Researcher: The target is a LysR family transcription regulator from Pseudomonadota: MRFDLTDMRLFLSVVECGSLTYGARAMHLALASISERIAGMEAALGAPLLERNRRGVRPTAAGEALVRHARSILGQVEQMRGELRTYATGLKGRIRLLSNTAAMAAFLPPQLCRFLAAHPDLSIDLEERPSTDIVQALVDLRADLGVVADVTDMRMLQTHLVASDQLVVLVGRSHRLAGQAQVSFADILAEPIVGMADTALETHLAERAARLGRQLDYRIQLRNTGQVARYVEAGIGISILSRALAATIERDLAVLTLSEAWAARQLYLCARDFSALTPHAGLLARQLLEQVPE

The starting design is a 75-residue minibinder: MKKFTENQFKIMSFYLGLYIEEFLENGTPPEENKRIVESFLQKIFGVSFDEAYEIAKAQNPEAFKYLDELRKLQS

Computed backbone of the complex, before any changes:
């Protein structure tokens, strides 16, 4: 059975698009050309890798195995290319770091400031992503390091606990709850919510509300913490977010601890394999691990 | 008459169905695209496009009733 890295890229494009037509367009190939290459892979294997259903094209069981291995192999090719570039150019090292919102707000800034000040020749490509996207990127070797929260399937990764984070509720100083140190989730579900759009936290909160037979009443969903704080201060509603994010707010708001056990979350530093990190990524990882709380 | 395994039949039928649908949905495909499909069917299965169609149709006649009508529109 013989096929190359291009065949792997073609197959992944088709599976990710759910369509040979759109997968071919993404690869700048004619439908017939991509079909010939994938059919050749199936013929060499002796089994189909793709099947059709009412919703389009999906991998077979064999196709799913190919997806998993192709992602890992192509990720390693990109890691190899990154390492080789440092020899060809003599360039300053570049570290690819992904972080969830909570770690971006509190855990990482003092660490990254100290690290970059100590290593003026290094750069960090830092991106904020939902924890589930970070895990997948690390499994696929599309990033060097990640910091994630919540209970996410991390069985393909090496992980170390680096911090804990608590969910809190923001209210205006005039709000009826403002005098309380703690509040239950059930108590706040009757309140109008000022939320942040497209976060893993909002998905998690919706699931918790559904378990109580309730829904969150979002009056508005905003893109950043500063906007959320403005609307909460104006009395538009209350908000639920991490204590780390709440600590960045310079407005005069009341901060209440959310009392449920699930409101306490843990932050993990993650890598596919810490021993296989580039020397520069290894330096950053070692520094981040030295700051483990307890 | 050339015989195919169940898996070879599944692979052949998948691409015949997809190519016929794409052909009609986008109008007449470029003759180059049709020739490429015929080339890989010949290379992989040792059959022409029309031979592959009749072989796949014999295995699943109901699925090919619709595709037969679509092919008539191309004539």
């Amino acid at each position: 059975m013989r096929f190359d890295l291009t065949d792997m890229r073609l197959f992944l494009s088709v599976v990710e698009c759910g369509s040979l037509t759109y997968g071919a367009r993404a690869m700048h190939l004619a439908l017939a050309s991509i079909s010939e290459r994938i059919a050749g892979m199936e013929a060499a294997l002796g089994a189909p890798l793709l099947e059709r259903n009412r919703r389009g094209v999906r991998p077979t069981a064999a196709g799913e195995a190919l997806v998993r291995h192709a992602r890992s192999i192509l990720g390693q090719v990109e890691q190899m290319r990154g390492e080789l570039r440092t020899y060809a150019t003599g360039l300053k090292g570049r570290i690819r770091l992904l972080s969830n919102t909570a770690a971006m707000a509190a855990f990482l800034p003092p660490q990254l400031c100290r690290f970059l000040a100590a290593h003026p020749d290094l750069s960090i490509d830092l991106e904020e992503r939902p924890s589930t996207d970070i895990v997948q990127a690390l499994v696929d070797l599309r990033a060097d390091l990640g910091v994630v929260a919540d209970v996410t399937d991390m069985r393909m990764l090496q992980t170390h606990l680096v911090a804990s984070d608590q969910l809190v509720v923001l209210v205006g100083r005039s709000h009826r709850l403002a005098g309380q140190a703690q509040v239950s989730f059930a108590d706040i579900l009757a309140e109008p919510i000022v939320g942040m759009a497209d976060t893993a936290l909002e998905t998690h909160l919706a699931e918790r509300a559904a378990r109580l037979g309730r829904q969150l009443d979002y009056r508005i969903q905003l893109r950043n913490t500063g906007q959320v704080a403005r609307y909460v201060e104006a009395g538009i509603g209350i908000s639920i977010l991490s204590r780390a994010l709440a600590a960045t707010i310079e407005r005069d708001l009341a901060v209440l601890t959310l009392s449920e056990a699930w409101a306490a979350r843990q932050l993990y530093l993650c890598a596919r394999d810490f021993s296989a990190l580039t020397p520069h990524a290894g330096l950053l990882a070692r520094q981040l691990l030295e700051q483990v709380p307890e | 008459m050339k015989k195919f395994t169940e898996n070879q039949f599944k692979i052949m039928s998948f691409y015949l169905g997809l190519y016929i649908e794409e052909f009609l949905e986008n109008g007449t495909p470029p003759e180059e695209n049709k020739r490429i499909v015929e080339s890989f069917l010949q290379k992989i299965f040792g059959v022409s496009f029309d031979e592959a169609y009749e072989i796949a149709k014999a295995q699943n006649p109901e699925a090919f009733k619709y595709l037969d009508e679509l092919r008539k529109l191309q004539s």

Where does it sit?

Modeller: Its first two helices lie against a helical stretch of the target around Leu31 to Ala43, with the first also reaching target Leu20, the Gly46 to Pro48 loop and the strands carrying Arg52 and Val57. All structures and binding outcomes here are computed, not measured.

Researcher: Taking that design as the parent sequence, how would you describe the impact of Glu22Lys?

Modeller: Negative, by prediction. In helix 1, the glutamate hydrogen-bonds to target Thr21 and rests against target Leu31. The variant has no reliable pose; a long, positive side chain may suit that spot poorly.

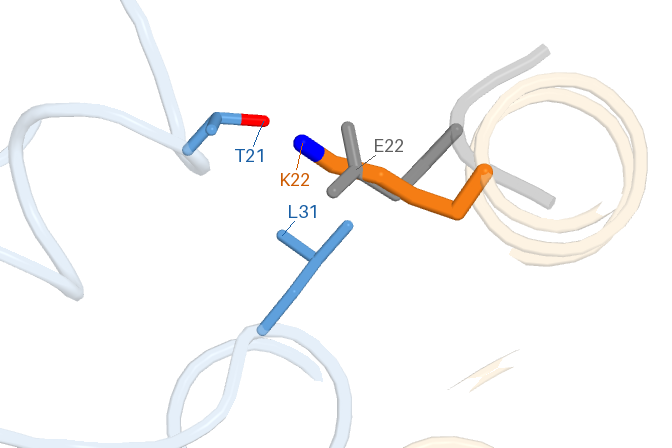
Glu22Lys beside target Thr21 and Leu31, with the old side chain gray, the new one orange and target residues blue. Each close-up shows one of several predicted models, with close polar atoms joined by dashes; only those that persist from model to model count as bonds in the text.

Researcher: How does Asn7Leu/Phe14Gln/Leu18Ser/Ile44Leu compare with the parent sequence?

Modeller: It is expected to underperform, and has no dependable placement. It removes Asn7's hydrogen bond to the target loop, makes the hydrophobic Phe14 and Leu18 polar beside target Leu20, and reshapes helix 2's contact with target Ala39. No single substitution can be blamed.

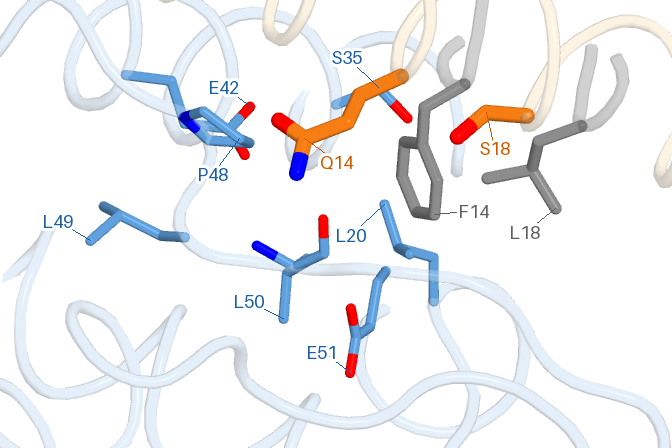
Phe14Gln/Leu18Ser near target Leu20, Leu50 and Glu51.

Researcher: Does Asn33Ala gain or lose affinity?

Modeller: It gains predicted affinity and becomes the parent sequence. Neither side chain at this helix 2 position steadily touches the target, but binder Leu18 and Ile36 now meet target Leu31, and binder Lys43 meets target Glu36. Alanine favors helices, so it may act indirectly by settling helix 2.

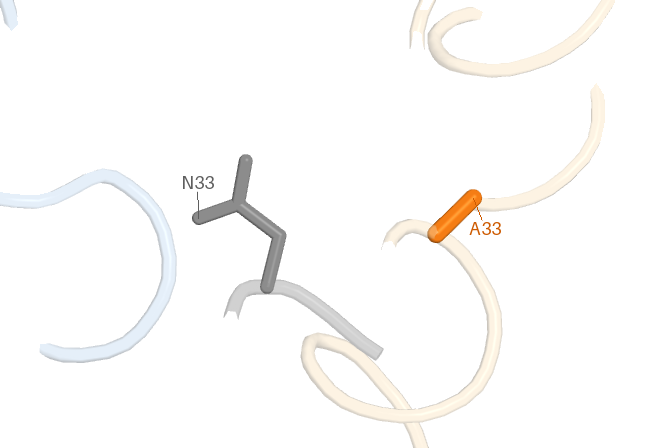
Asn33Ala, with no target residue close enough to draw.

Researcher: After Leu18Val, how well does it bind?

Modeller: Probably about as well as before, in the model. The shorter valine keeps target Leu31 and gives up target Leu20, apparently at little cost. Leucine stays.

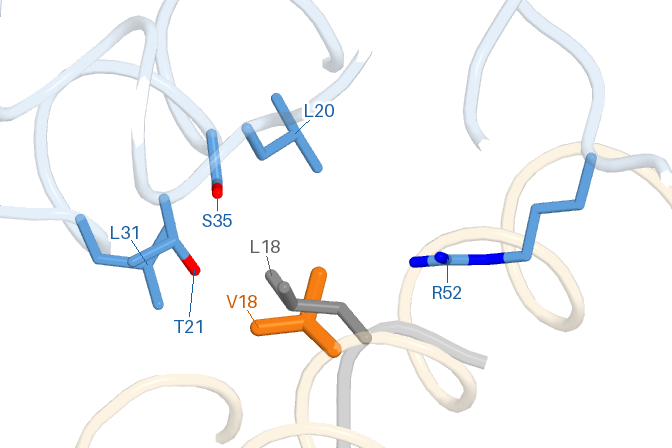
Leu18Val near target Leu20 and Leu31.

Researcher: How does Asn7Arg alter recognition?

Modeller: Predicted recognition worsens sharply, leaving no trustworthy pose. In helix 1, Asn7 hydrogen-bonds to the backbone of target Gly46 and nestles against target Ala47 and Pro48. Arginine is plausibly too long to reproduce that close fit.

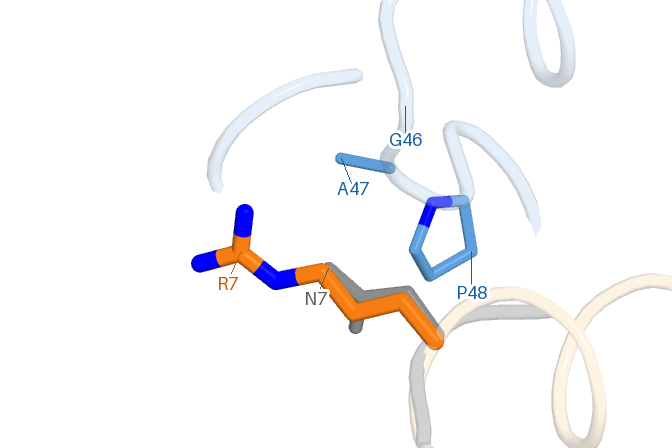
Asn7Arg at target Gly46, Ala47 and Pro48.

Researcher: What is the impact of Glu22Phe?

Modeller: Strongly negative, the prediction says, with no settled pose. A ring might seem to suit target Leu31, but it is bulky and offers nothing to the hydroxyl of target Thr21. Together with the lysine result, this suggests a selective position.

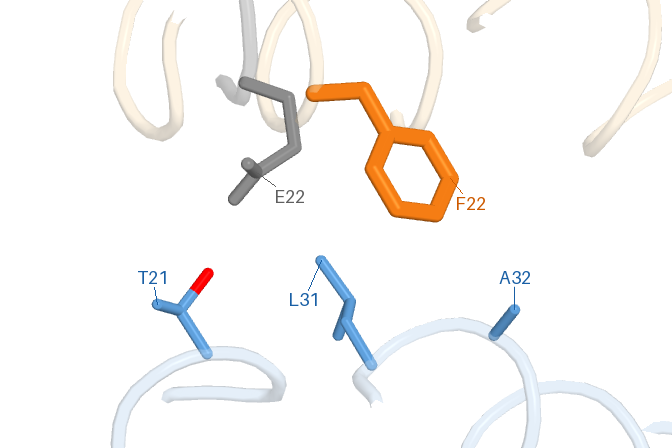
Glu22Phe near target Thr21, Leu31 and Ala32.

Researcher: How does Glu21Pro compare with the parent sequence?

Modeller: It is predicted to underperform, and its placement is uncertain. The glutamate forms a salt bridge with target Arg52. Proline removes that, but also lacks the backbone hydrogen a helix needs, so distortion of helix 1 may be the cause.

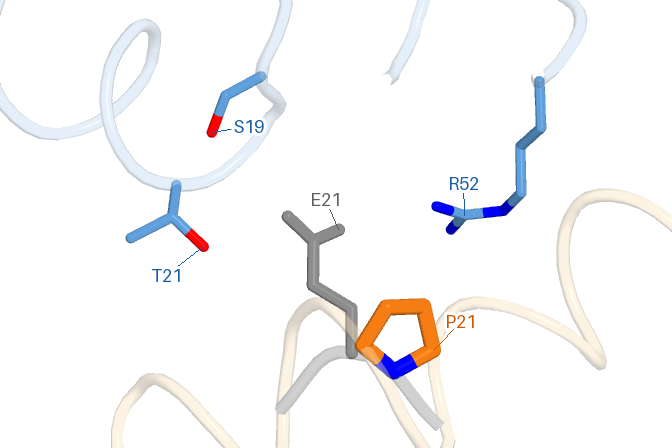
Glu21Pro near target Ser19, Thr21 and Arg52.

Researcher: Does Phe14Tyr gain or lose affinity?

Modeller: It loses a great deal of predicted affinity, and no convincing pose emerges. Phe14 reaches from helix 1 in among target Leu20, Leu50, Glu51, Arg52 and Val57. I infer that this snug pocket has no room or partner for an added hydroxyl.

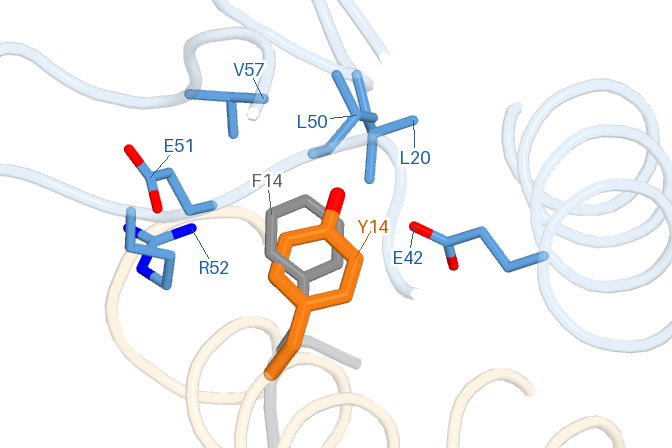
Phe14Tyr among target Leu20, Leu50, Glu51, Arg52 and Val57.

Researcher: After Leu18Glu/Glu22His/Val37Ile/Tyr66Ile, how well does it bind?

Modeller: Far better, by prediction, and this becomes the parent sequence. Glu18 keeps target Leu20, leaves target Leu31 and adds a salt bridge to target Arg52. His22 stays against Leu31 without the hydrogen bond to target Thr21, so that bond is not essential. Ile37 in helix 2 and Ile66 in helix 4 make no steady target contact.

Elsewhere, binder Tyr19 gains target Leu31 and Ala32, while binder Phe14 and Tyr15 shed some contacts. The new salt bridge is an appealing explanation, but the substitutions arrive together and none can claim the credit.

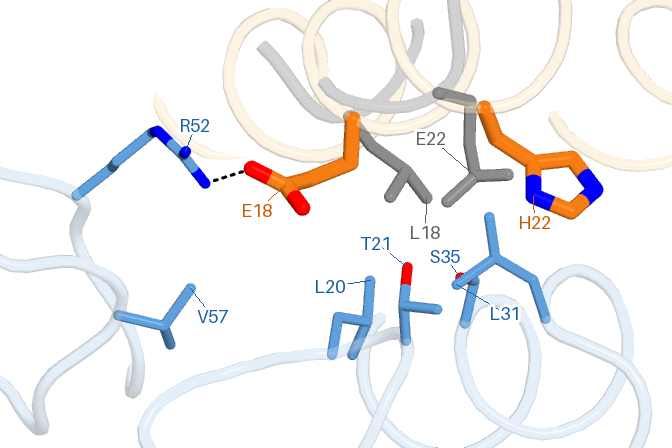
Leu18Glu/Glu22His near target Leu20, Thr21, Leu31 and Arg52.

Researcher: How does Tyr19Lys alter recognition?

Modeller: Modelled recognition becomes much worse. The helix 1 tyrosine covers target Leu31, Ala32 and Ser35, whereas lysine only grazes Ser35. Binder Ser39 and Ile44 also lose hold of target Glu36. A broad ring probably suits this shallow surface better than a flexible, charged chain.

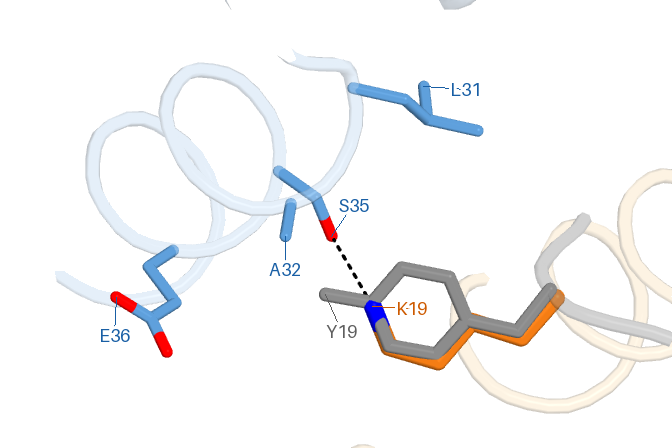
Tyr19Lys near target Leu31, Ala32 and Ser35.

Researcher: What is the impact of Phe14Ile/Glu18Lys/Glu21Pro/Lys43Val?

Modeller: Strongly negative in the prediction, with no credible pose. The pocket loses its ring, both glutamates paired with target Arg52 disappear, and so does Lys43's salt bridge to target Glu36. Lysine may repel Arg52 and proline may bend the helix, but their shares cannot be separated.

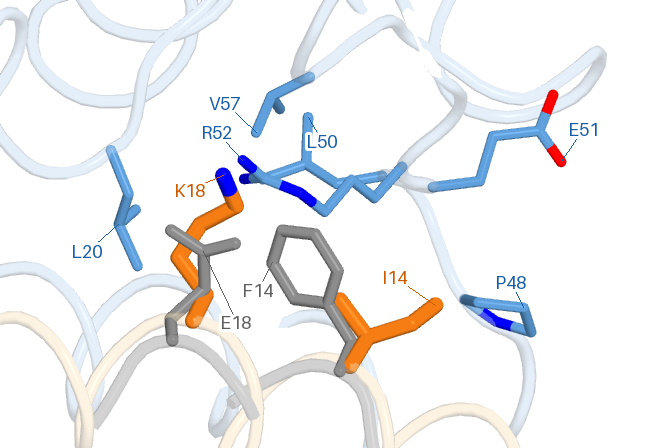
Phe14Ile/Glu18Lys near target Leu20, Leu50, Arg52 and Val57.

Researcher: How does Lys10Ser compare with the parent sequence?

Modeller: It is expected to match it. Lysine leans on target Pro48 from helix 1, and serine hardly reaches it, so that contact seems to contribute little. Lysine stays.

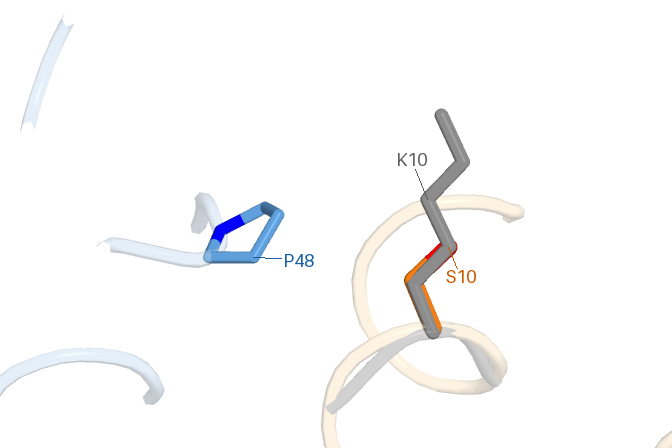
Lys10Ser beside target Pro48.

Researcher: Does Ile44Lys gain or lose affinity?

Modeller: Its predicted affinity falls steeply, and it cannot be placed with confidence. Ile44 in helix 2 presses on target Glu36 and Ala39. Although lysine could in principle pair with that glutamate, the spot seems to need compact hydrophobic packing.

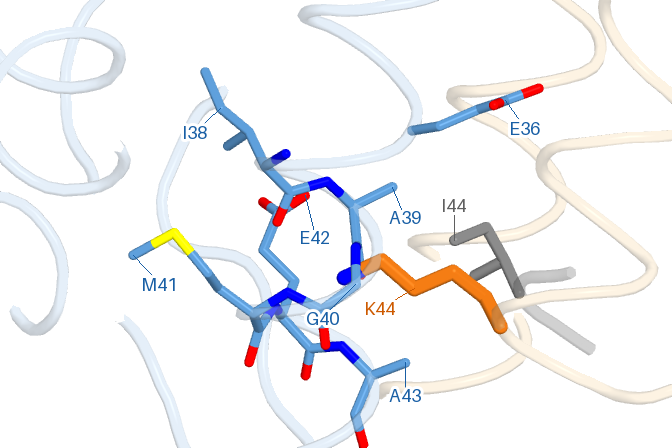
Ile44Lys near target Glu36, Ala39 and Gly40.

Researcher: After Tyr15His, how well does it bind?

Modeller: Better, according to the model, making this the parent sequence. Tyrosine, in helix 1, lies against target Leu20, Ser35, Ala39 and Glu42, hydrogen-bonding to Glu42. Histidine hydrogen-bonds to both Ser35 and Glu42 and touches target Ser35, Ile38 and Ala39. Binder Tyr19 also gains a bond to Ser35. The smaller ring, with two nitrogens, seems better matched to this partly polar face.

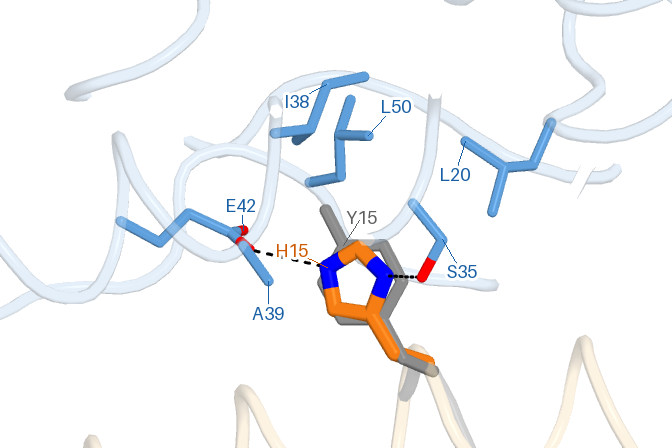
Tyr15His among target Ser35, Ile38, Ala39 and Glu42.

Researcher: How does Tyr19Phe alter recognition?

Modeller: Predicted recognition is essentially unchanged. Phenylalanine gives up the hydrogen bond to target Ser35 but covers target Leu31, Ala32 and Ser35. Given the lysine result, the ring appears to matter more than the hydroxyl. Tyrosine stays.

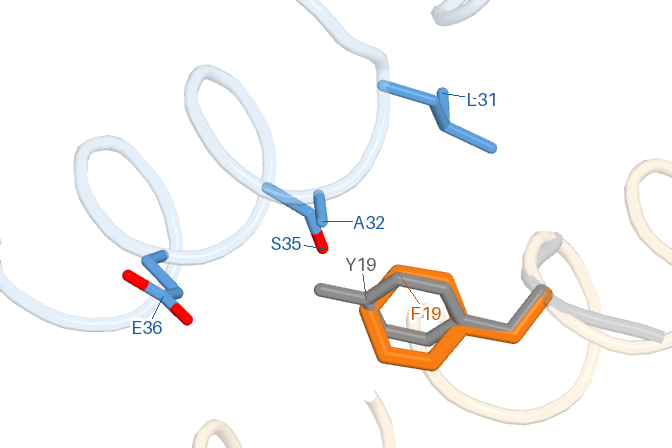
Tyr19Phe near target Leu31, Ala32 and Ser35.

Researcher: What is the impact of Glu21Ser?

Modeller: Negligible, by prediction, even though the salt bridge to target Arg52 goes and serine makes no steady contact. That points to backbone disruption as proline's problem, although binder Glu18 now also pairs with Arg52 and may compensate. Glutamate stays.

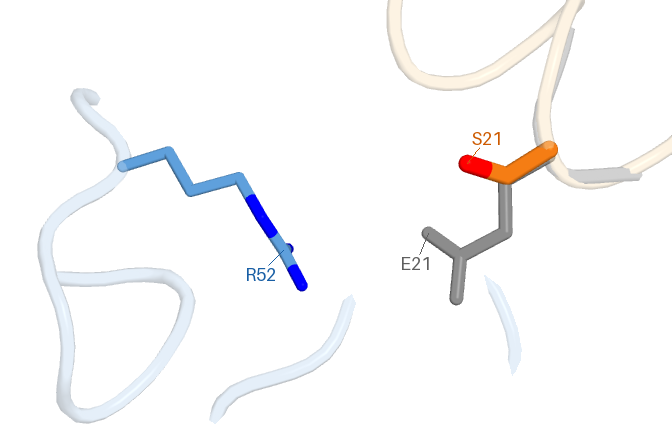
Glu21Ser beside target Arg52.

Researcher: How does Ile11Tyr compare with the parent sequence?

Modeller: The two are expected to perform about equally. From helix 1, tyrosine keeps isoleucine's contacts with target Glu42, Ala47 and Pro48 and adds target Ala43. There seems to be room for bulk but little reward, and isoleucine stays.

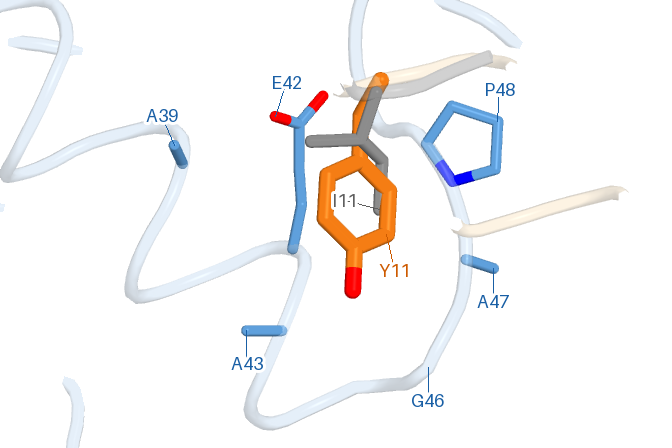
Ile11Tyr near target Glu42, Ala43, Ala47 and Pro48.

Researcher: Which design comes out best overall?

Modeller: The one carrying Tyr15His/Leu18Glu/Glu22His/Asn33Ala/Val37Ile/Tyr66Ile, which has a confidently modelled interface and is predicted to bind far better than the start: MKKFTENQFKIMSFHLGEYIEHFLENGTPPEEAKRIIESFLQKIFGVSFDEAYEIAKAQNPEAFKILDELRKLQS

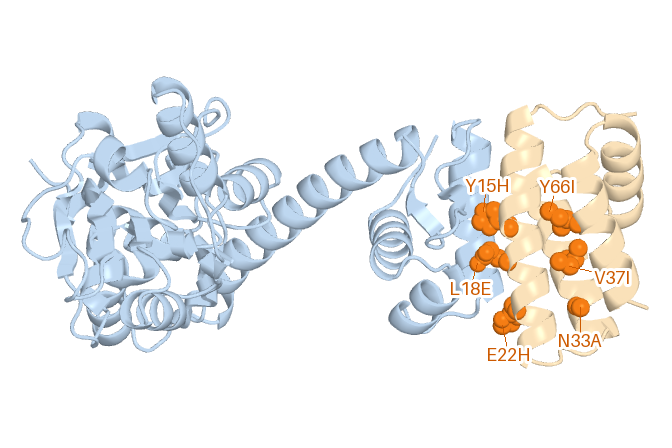
The final complex, with the target pale blue, the binder pale orange and side chains that differ from the start as orange spheres.

Researcher: So what does this target want from a binder?

Modeller: The predictions favor an intact helix 1 with a small polar Asn7 against the target's Gly46 loop, Phe14 in the pocket by target Leu50 and Val57, His15 bridging target Ser35 and Glu42, and an aromatic ring at binder position 19 over target Ala32. Helix 2 contributes a hydrophobic Ile44 against target Ala39, and does better with alanine than asparagine at 33. Binder Glu18 facing target Arg52 and His22 against target Leu31 are favored too, though only as part of a combined step.

Binder positions 10, 11 and 21 look more forgiving. The predictions argue against arginine at 7, tyrosine at 14, lysine at 19, 22 or 44, phenylalanine at 22 and proline at 21.